Nanobody mutations against a GIY-YIG nuclease family protein

The target was a GIY-YIG nuclease family protein from a Deltaproteobacteria bacterium, or possibly one domain of it. Its site combined a partly hydrophobic helix face with neighboring strands and loops.

Target sequence: MAQVILYQVINIDREEMFFGTTSVELEKEVERLSKLGANGPMKEWKKGDILQWRPLTEKIDENVAKTLHAEIQKKTPPNKFRVIQT

Starting binder, a 125-residue nanobody: EVQLLESGGGLVQPGGSLRLSCAASGRTDNILAMGWFRQAPGKGREFVATIFPETGRTYYGDSVKGRFTISRDNSKNTAYLQMNSLRAEDTAVYYCAAYVYERGPLGTYFLEQYWGQGTQVTVSS

Folding the sequences together gives this model.
Amino acid sequence: MAQVILYQVINIDREEMFFGTTSVELEKEVERLSKLGANGPMKEWKKGDILQWRPLTEKIDENVAKTLHAEIQKKTPPNKFRVIQT
Amino acid sequence: EVQLLESGGGLVQPGGSLRLSCAASGRTDNILAMGWFRQAPGKGREFVATIFPETGRTYYGDSVKGRFTISRDNSKNTAYLQMNSLRAEDTAVYYCAAYVYERGPLGTYFLEQYWGQGTQVTVSS
């Protein structure tokens, strides 16, 4: 019965992005991630960087979201943006 | 772009069976998963089932486990939902959904969710 969204965070200035899942409001999730420091996906990002984030799904079953997360990480192109593995 | 066309809904007695179909067309080679959601009157949308075609993995909502089976024919890009042992509580509009990875702006990839228009399933004695 656990439901989460799959989301994306993009750093425009560094041309980097990552995916994640969360059960909380996305803005609060991004704030939490920004405070992880060296332990998080934003460890090399700077305060002035321009960020965008968006949900990729509605709230869905946690196992479906985890599987989608793994699948999209494998499909992400090596284009302009580097995908930080999470 | 992906288009989804559902069929197979109808009226059935409790204990009966129905098979729903969802035919995908358009850029179907980017579909990561297909699935079904349902919405009963006055309720929110409820997850029913999902299939991942690359691995064959399937997931089911707790209320349908053991009664419903999702499958897919990759050569036709069609997903099927076999619904057995139907109950009054299964009465809903059933929506096919697809999760498609797409190229976004700035050279990114992202995931989009596409929906069919829905098909009514009514279980009534």
């Amino acid at each position: 019965m656990a439901q989460v969204i799959l989301y994306q965070v993009i750093n425009i200035d560094r041309e980097e992005m990552f995916f994640g899942t969360t059960s909380v409001e996305l803005e609060k999730e991004v704030e939490r991630l920004s405070k992880l420091g060296a332990n998080g996906p934003m460890k090399e990002w700077k305060k002035g960087d321009i960020l965008q984030w968006r949900p990729l799904t509605e709230k869905i079953d946690e196992n479906v979201a985890k599987t989608l997360h793994a699948e999209i990480q494998k499909k992400t192109p090596p284009n302009k943006f580097r995908v930080i593995q999470t | 772009e992906v288009q989804l066309l559902e069929s197979g809904g109808g009226l059935v007695q409790p204990g009966g069976s129905l098979r729903l179909s969802c035919a995908a067309s358009g850029r179907t080679d980017n579909i990561l998963a297909m699935g079904w959601f349902r919405q009963a009157p006055g309720k929110g949308r409820e997850f029913v089932a999902t299939i991942f075609p690359e691995t064959g993995r399937t997931y089911y909502g707790d209320s349908v486990k053991g009664r419903f089976t999702i499958s897919r024919d990759n050569s036709k890009n069609t997903a099927y939902l076999q619904m057995n042992s139907l109950r009054a509580e299964d009465t809903a509009v059933y929506y096919c959904a697809a999760y498609v990875y797409e190229r976004g702006p700035l050279g990114t990839y992202f995931l989009e969710q596409y929906w069919g228009q829905g098909t009514q399933v009514t279980v009534s004695s």

Structures and effects on binding were all computed, not measured. Numbering ran sequentially along each chain. Each mutant was made from and compared with the reference, meaning the best design up to that point.

Y101R and L106S changed the binder's CDR3, where Y101 lay against target K75 and L106 against target F81. The pair was predicted to leave a poorer binder and was dropped. R101 put a positive charge beside target K75, while S106 only grazed target F81, so repulsion, lost packing or both may have contributed.

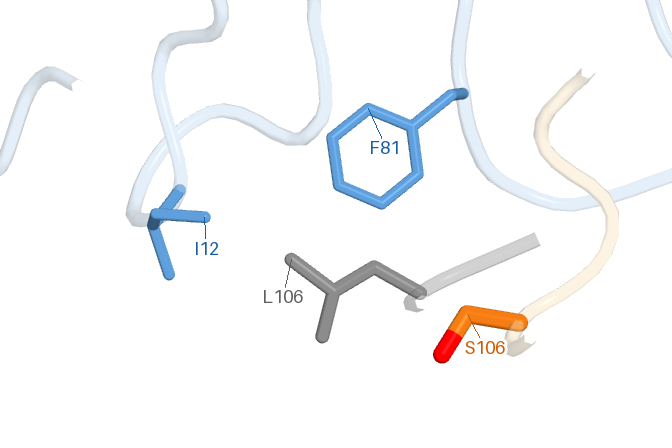
L106S, with the old side chain in gray, the new one in orange and target I12 and F81 in blue. Each close-up shows one of several predicted models, with close polar atoms joined by dashes; some don't hold up in repeat predictions, and the text doesn't count them.

F52W and L111D replaced a CDR2 ring resting on target V64, T67, L68 and E71 and a CDR3 leucine touching target L56 and L68. Applied to the reference, they strongly disfavored predicted binding and were discarded. The complex could not be modelled reliably, so no new contacts could be read. Extra bulk against the helix and a charge on a hydrophobic patch were both plausible causes.

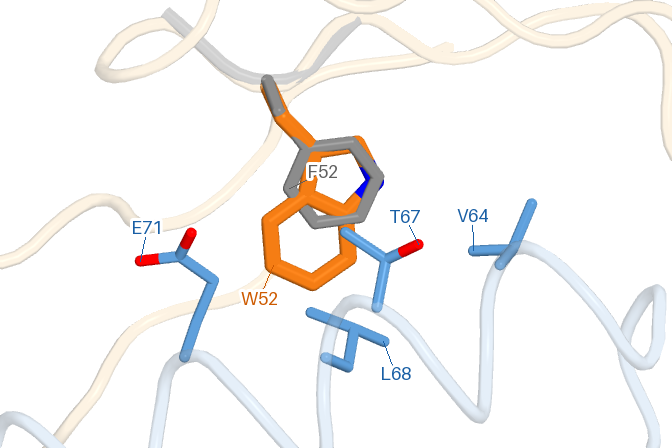
F52W laid onto the earlier design's pose, beside target V64, T67, L68 and E71.

R57N altered a CDR2 residue that brushed target T67, and T108Y a CDR3 residue seated on target I10, M17 and F81. This mutant was computed to roughly preserve affinity and was not adopted. N57 made no lasting contact, and Y108 covered the same patch as threonine, suggesting room there for a larger side chain.

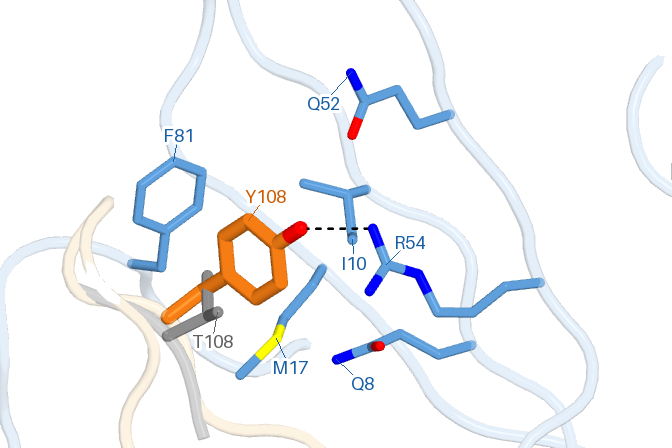
T108Y near target I10, M17 and F81.

Y101F and T108I were made at the binder's contacts with target K75 and with target I10, M17 and F81, respectively. The predicted outcome was an improvement, and this became the reference. F101 reached target I72 and T76 as well as K75, and I108 lay on target I10 and F81. More hydrophobic side chains probably suited these surfaces, outweighing a lost salt bridge from binder E112 to target R54, but neither mutation was tested alone.

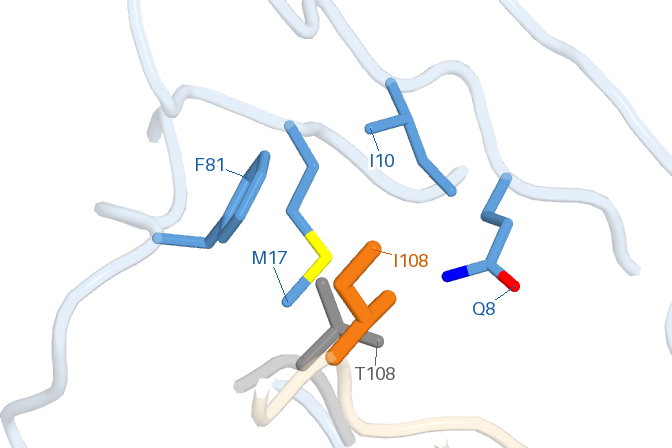
T108I beside target Q8, I10, M17 and F81.

F110G removed a CDR3 ring from target R54, and E112T replaced a glutamate that no longer held a contact. With these, the binder was predicted to rank above the reference, and both were kept. G110 only skimmed target Q8, F19 and R54, and T112 had no stable partner. The contacts did not explain the gain, though glycine may have eased crowding or backbone strain.

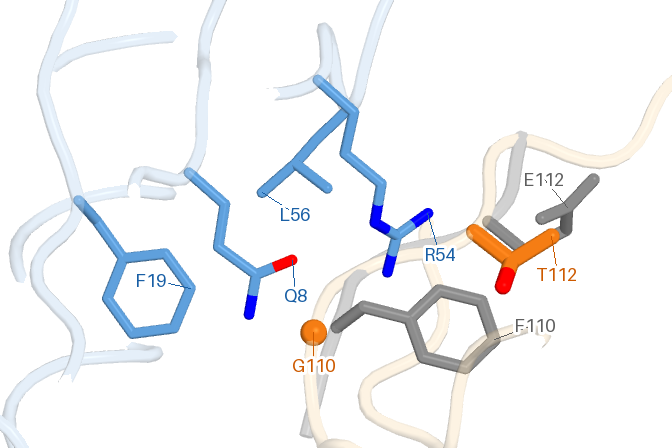
F110G and E112T near target Q8, F19, R54 and L56.

N30G, P53V, E54R and Y109W spanned all three CDRs. Binder N30 had grazed target K75, P53 and E54 had lacked firm contacts, and Y109 had rested on target P77 with a backbone hydrogen bond to target Q8. The set was predicted to give a better binder and became the reference. Binder R54 formed a salt bridge with target E71, while W109 kept the tyrosine's contacts and added target T76. Removing a negative charge near target E71, enlarging the ring or reshaping the loops could each have helped.

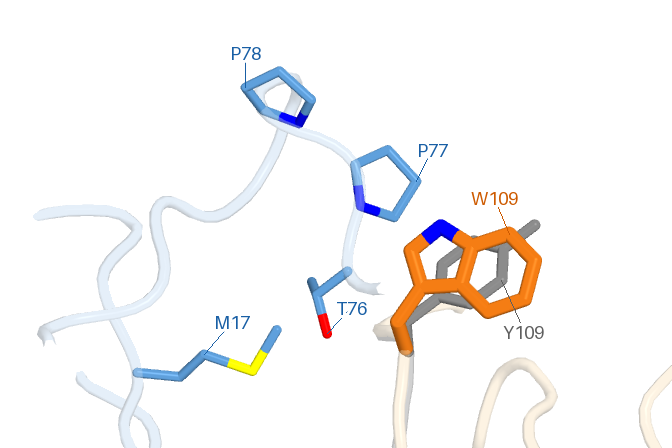
Y109W beside target M17, T76, P77 and P78.

F52D and L111V altered the ring on target V64, T67 and L68 and the leucine on target L56 and L68. In the model they greatly disfavored binding, and the reference stayed. D52 lost target V64 and L68 and brought a like charge near target E71, while V111 met target L6, L56 and I72. Aspartate seemed a poor match for that helix face, although this mutant could not separate the mutations.

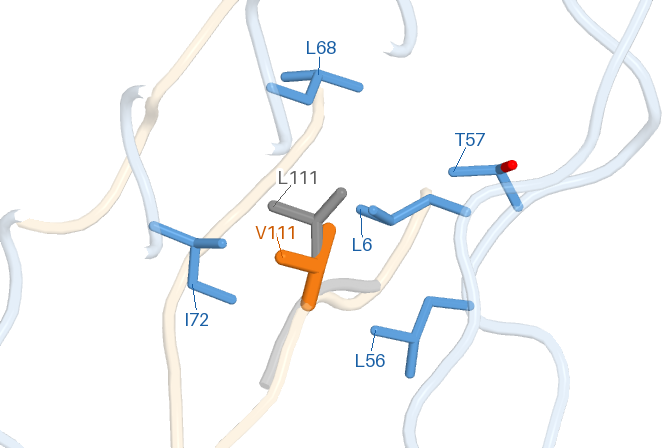
L111V among target L6, L56, L68 and I72.

L111V, again replacing the leucine on target L56 and L68, was paired with Y59F in CDR2, where tyrosine touched target N63, V64 and T67 and hydrogen-bonded to T67. The mutant was predicted to be about affinity-preserving and was not retained. F59 kept the packing without the hydrogen bond, and V111 again met target L6, L56 and I72. The hydroxyl looked dispensable and valine tolerable, pointing to F52D as the likely cause of the preceding drop.

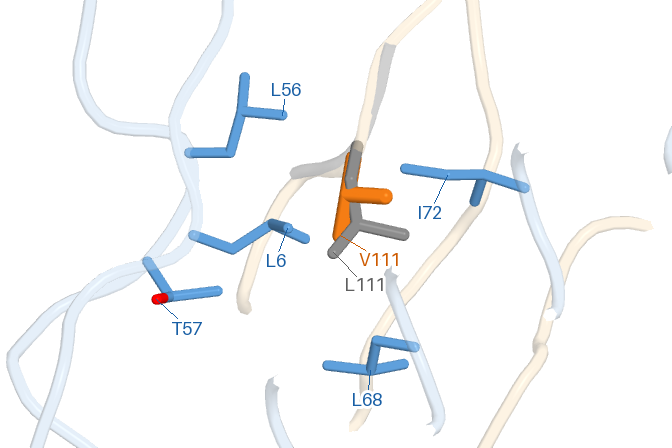
L111V with target L6, L56, T57, L68 and I72.

F52I, L106M, W109D and T112I were introduced together. Binder F52 had covered the target helix and W109 target T76 and P77, whereas L106 and T112 had made only glancing contact. The computed outcome was a steep decline, and none was kept. I52 held only target T67, and D109 shifted to target P78 while keeping its backbone hydrogen bond. M106 reached target I12, and I112 grazed target R54. Losing either aromatic ring may have been costly.

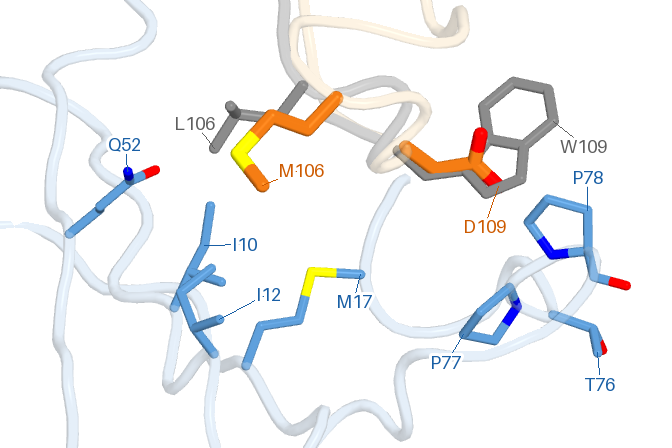
W109D and L106M near target I12, T76, P77 and P78.

I108L changed the residue on target I10, M17 and F81, and G110Y the glycine skimming target Q8, F19 and R54. This binder was expected to rank far below the reference and was set aside. L108 lost target M17, Y110 pressed on target Q8, and binder F101 and W109 both left target T76. A ring at 110 may have displaced CDR3, consistent with the earlier F110G mutant, though I108L could have contributed.

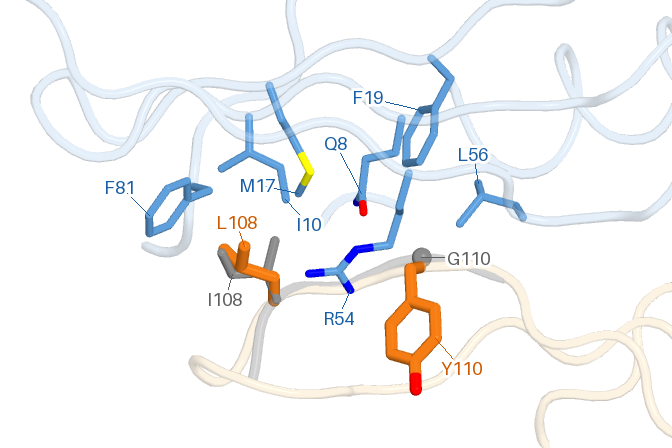
I108L and G110Y beside target Q8, I10, M17 and F81.

A33P and G104F replaced residues lightly touching target L68 and R54, respectively, while R54S removed the salt bridge to target E71 and F101H changed the ring on target I72, K75 and T76. They were predicted to leave a weaker binder and were dropped. P33 and F104 settled onto their neighbors, and S54 and H101 hydrogen-bonded to target E71 and T76. However, framework F37 lost target I60 and framework F47 lost target M1 and D61, which may have outweighed those additions.

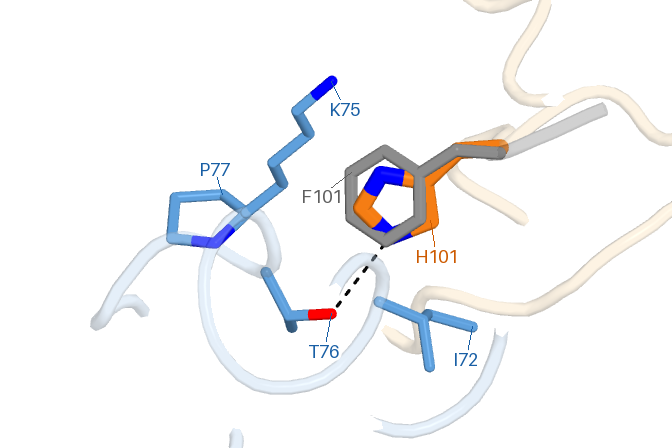
F101H beside target I72, K75, T76 and P77.

F52L and P105V changed the ring on target V64, T67 and L68 and a CDR3 proline against target R54. Together they disfavored modelled binding, so the reference stood. L52 touched only target T67, V105 had no settled contact, and binder F47 and Y59 lost some helix contacts. Leucine apparently could not cover what the flat ring had, though losing proline may also have loosened CDR3.

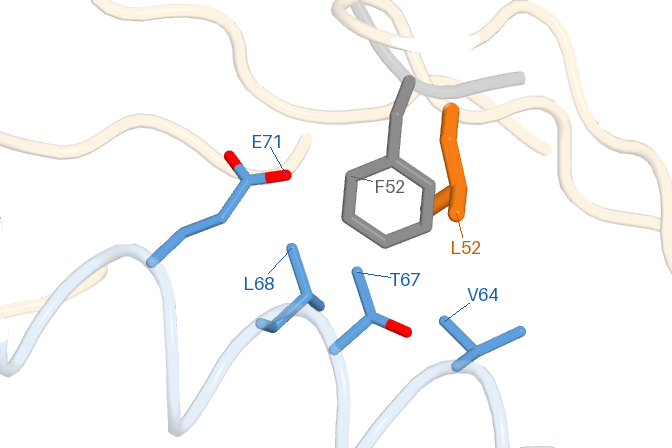
F52L against target V64, T67, L68 and E71.

F101S and L111R replaced the ring on target I72, K75 and T76 and the leucine on target L56 and L68. The mutant was predicted to be strongly affinity-lowering and was discarded. S101 retained only target K75, and R111 found no stable partner. Shrinking the ring and putting a charge on a hydrophobic patch probably both removed useful packing.

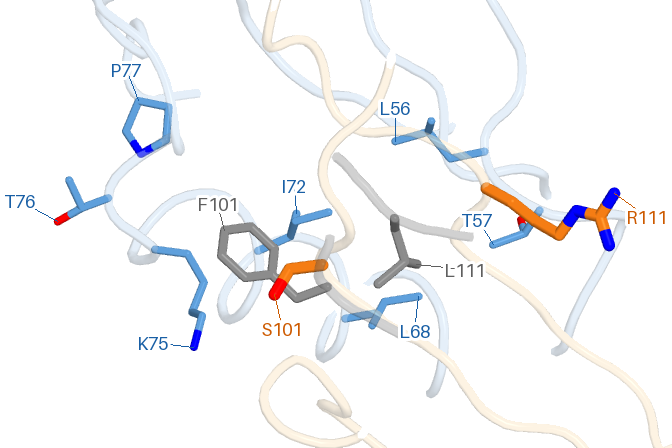
F101S and L111R near target L56, L68, I72, K75 and T76.

F52L was then combined with R54N, Y99T and L111I. Binder F52, Y99 and L111 had converged on target L68, with Y99 also on target T57 and I60, and binder R54 had paired with target E71. The predicted outcome was a decline, and none was kept. L52 held only target T67, T99 grazed target L68, I111 lay on target L56 and I72, and N54 hydrogen-bonded to target E71. Thinner hydrophobic cover on the helix was a plausible shared cause.

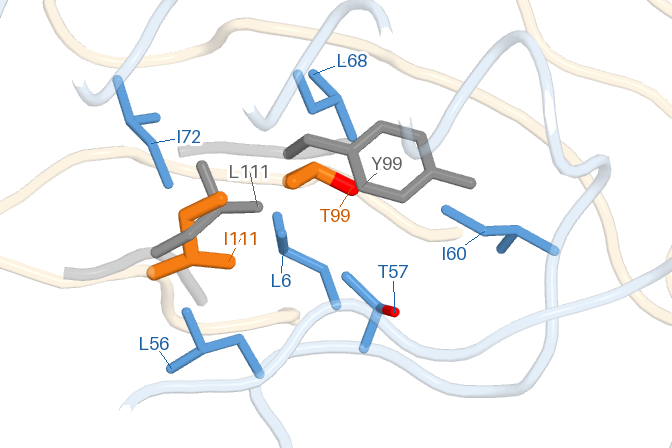
L111I and Y99T among target L56, T57, I60, L68 and I72.

R54N changed the arginine paired with target E71, and L106M a leucine brushing target I12 and Q52. The binder was computed to rank alongside the reference, which stayed. N54 made no lasting contact, and M106 rested on target I12. The salt bridge seemed dispensable, unless methionine offset its loss.

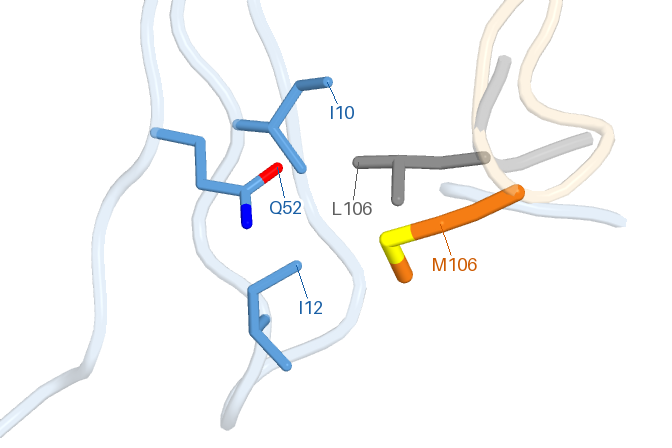
L106M beside target I10, I12 and Q52.

R54L, F101L, G110N and L111I altered the partner of target E71, the ring on target I72, K75 and T76, the glycine near target Q8, and the leucine on target L56 and L68. They were predicted to leave a poorer binder and were dropped. L54 lacked a firm contact, L101 lost target T76, N110 skimmed target R54 and L56, and I111 held only target I72. Several small losses may have added up.

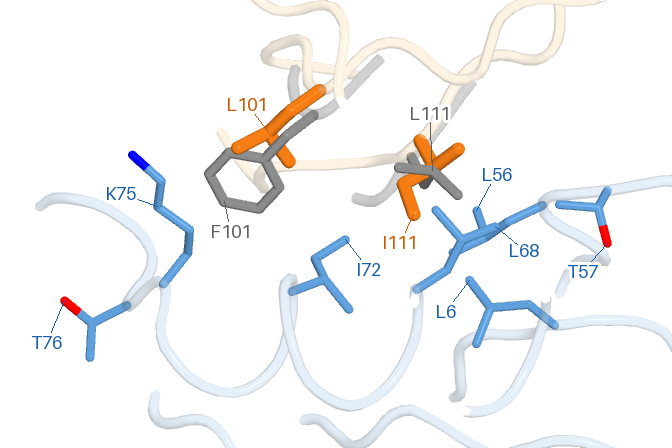
L111I and F101L near target L56, L68, I72, K75 and T76.

F52Y and Y59T changed the CDR2 rings that together covered target N63, V64, T67 and L68. They disfavored predicted binding and were not adopted. Y52 touched only target T67, and T59 merely grazed target D61. The hydroxyl may have shifted the ring at 52, while threonine was probably too short to reach the helix.

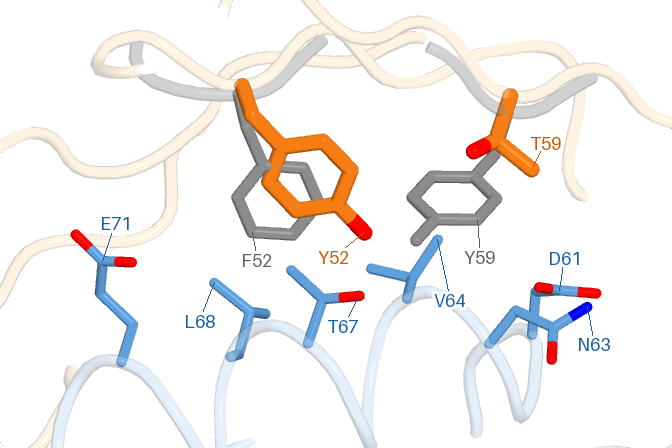
F52Y and Y59T beside target D61, N63, V64, T67 and L68.

The best design overall carried N30G, P53V, E54R, Y101F, T108I, Y109W, F110G and E112T. It was predicted to bind far better than the starting nanobody, with a confidently modelled interface.

Final sequence: EVQLLESGGGLVQPGGSLRLSCAASGRTDGILAMGWFRQAPGKGREFVATIFVRTGRTYYGDSVKGRFTISRDNSKNTAYLQMNSLRAEDTAVYYCAAYVFERGPLGIWGLTQYWGQGTQVTVSS

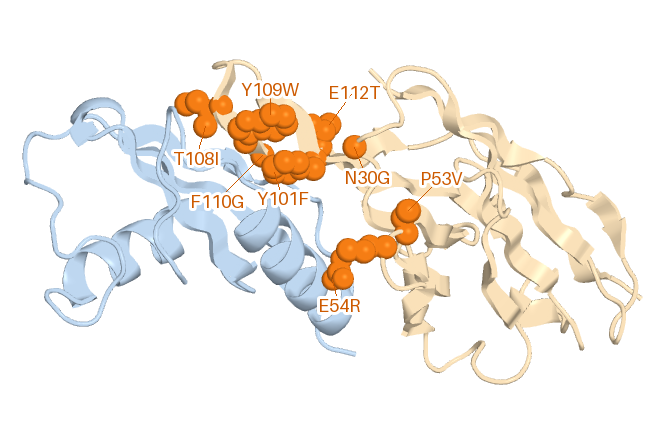
The final complex, with the target in pale blue, the binder in pale orange and the side chains that differ from the start as orange spheres.

The predictions favored broad hydrophobic cover of the target helix, with binder F52 and Y59 around target V64 and T67, Y99 and L111 on target L68, and F101 on target I72 and K75. Phenylalanine at 59 and valine at 111 were tolerated together. Elsewhere they favored isoleucine at 108 on target I10, M17 and F81, a large ring at 109 against target T76 and P77, and glycine at 110. Framework F37, R45 and F47 held the target loop from E58 to D61, while the salt bridge from binder R54 to target E71 looked optional. Because mutations always came in groups, single-position preferences remained inferences. The predictions argued against replacing binder F52, placing a charge at 101, 109 or 111, shrinking the rings at 59, 99 or 101, and returning bulk to 110.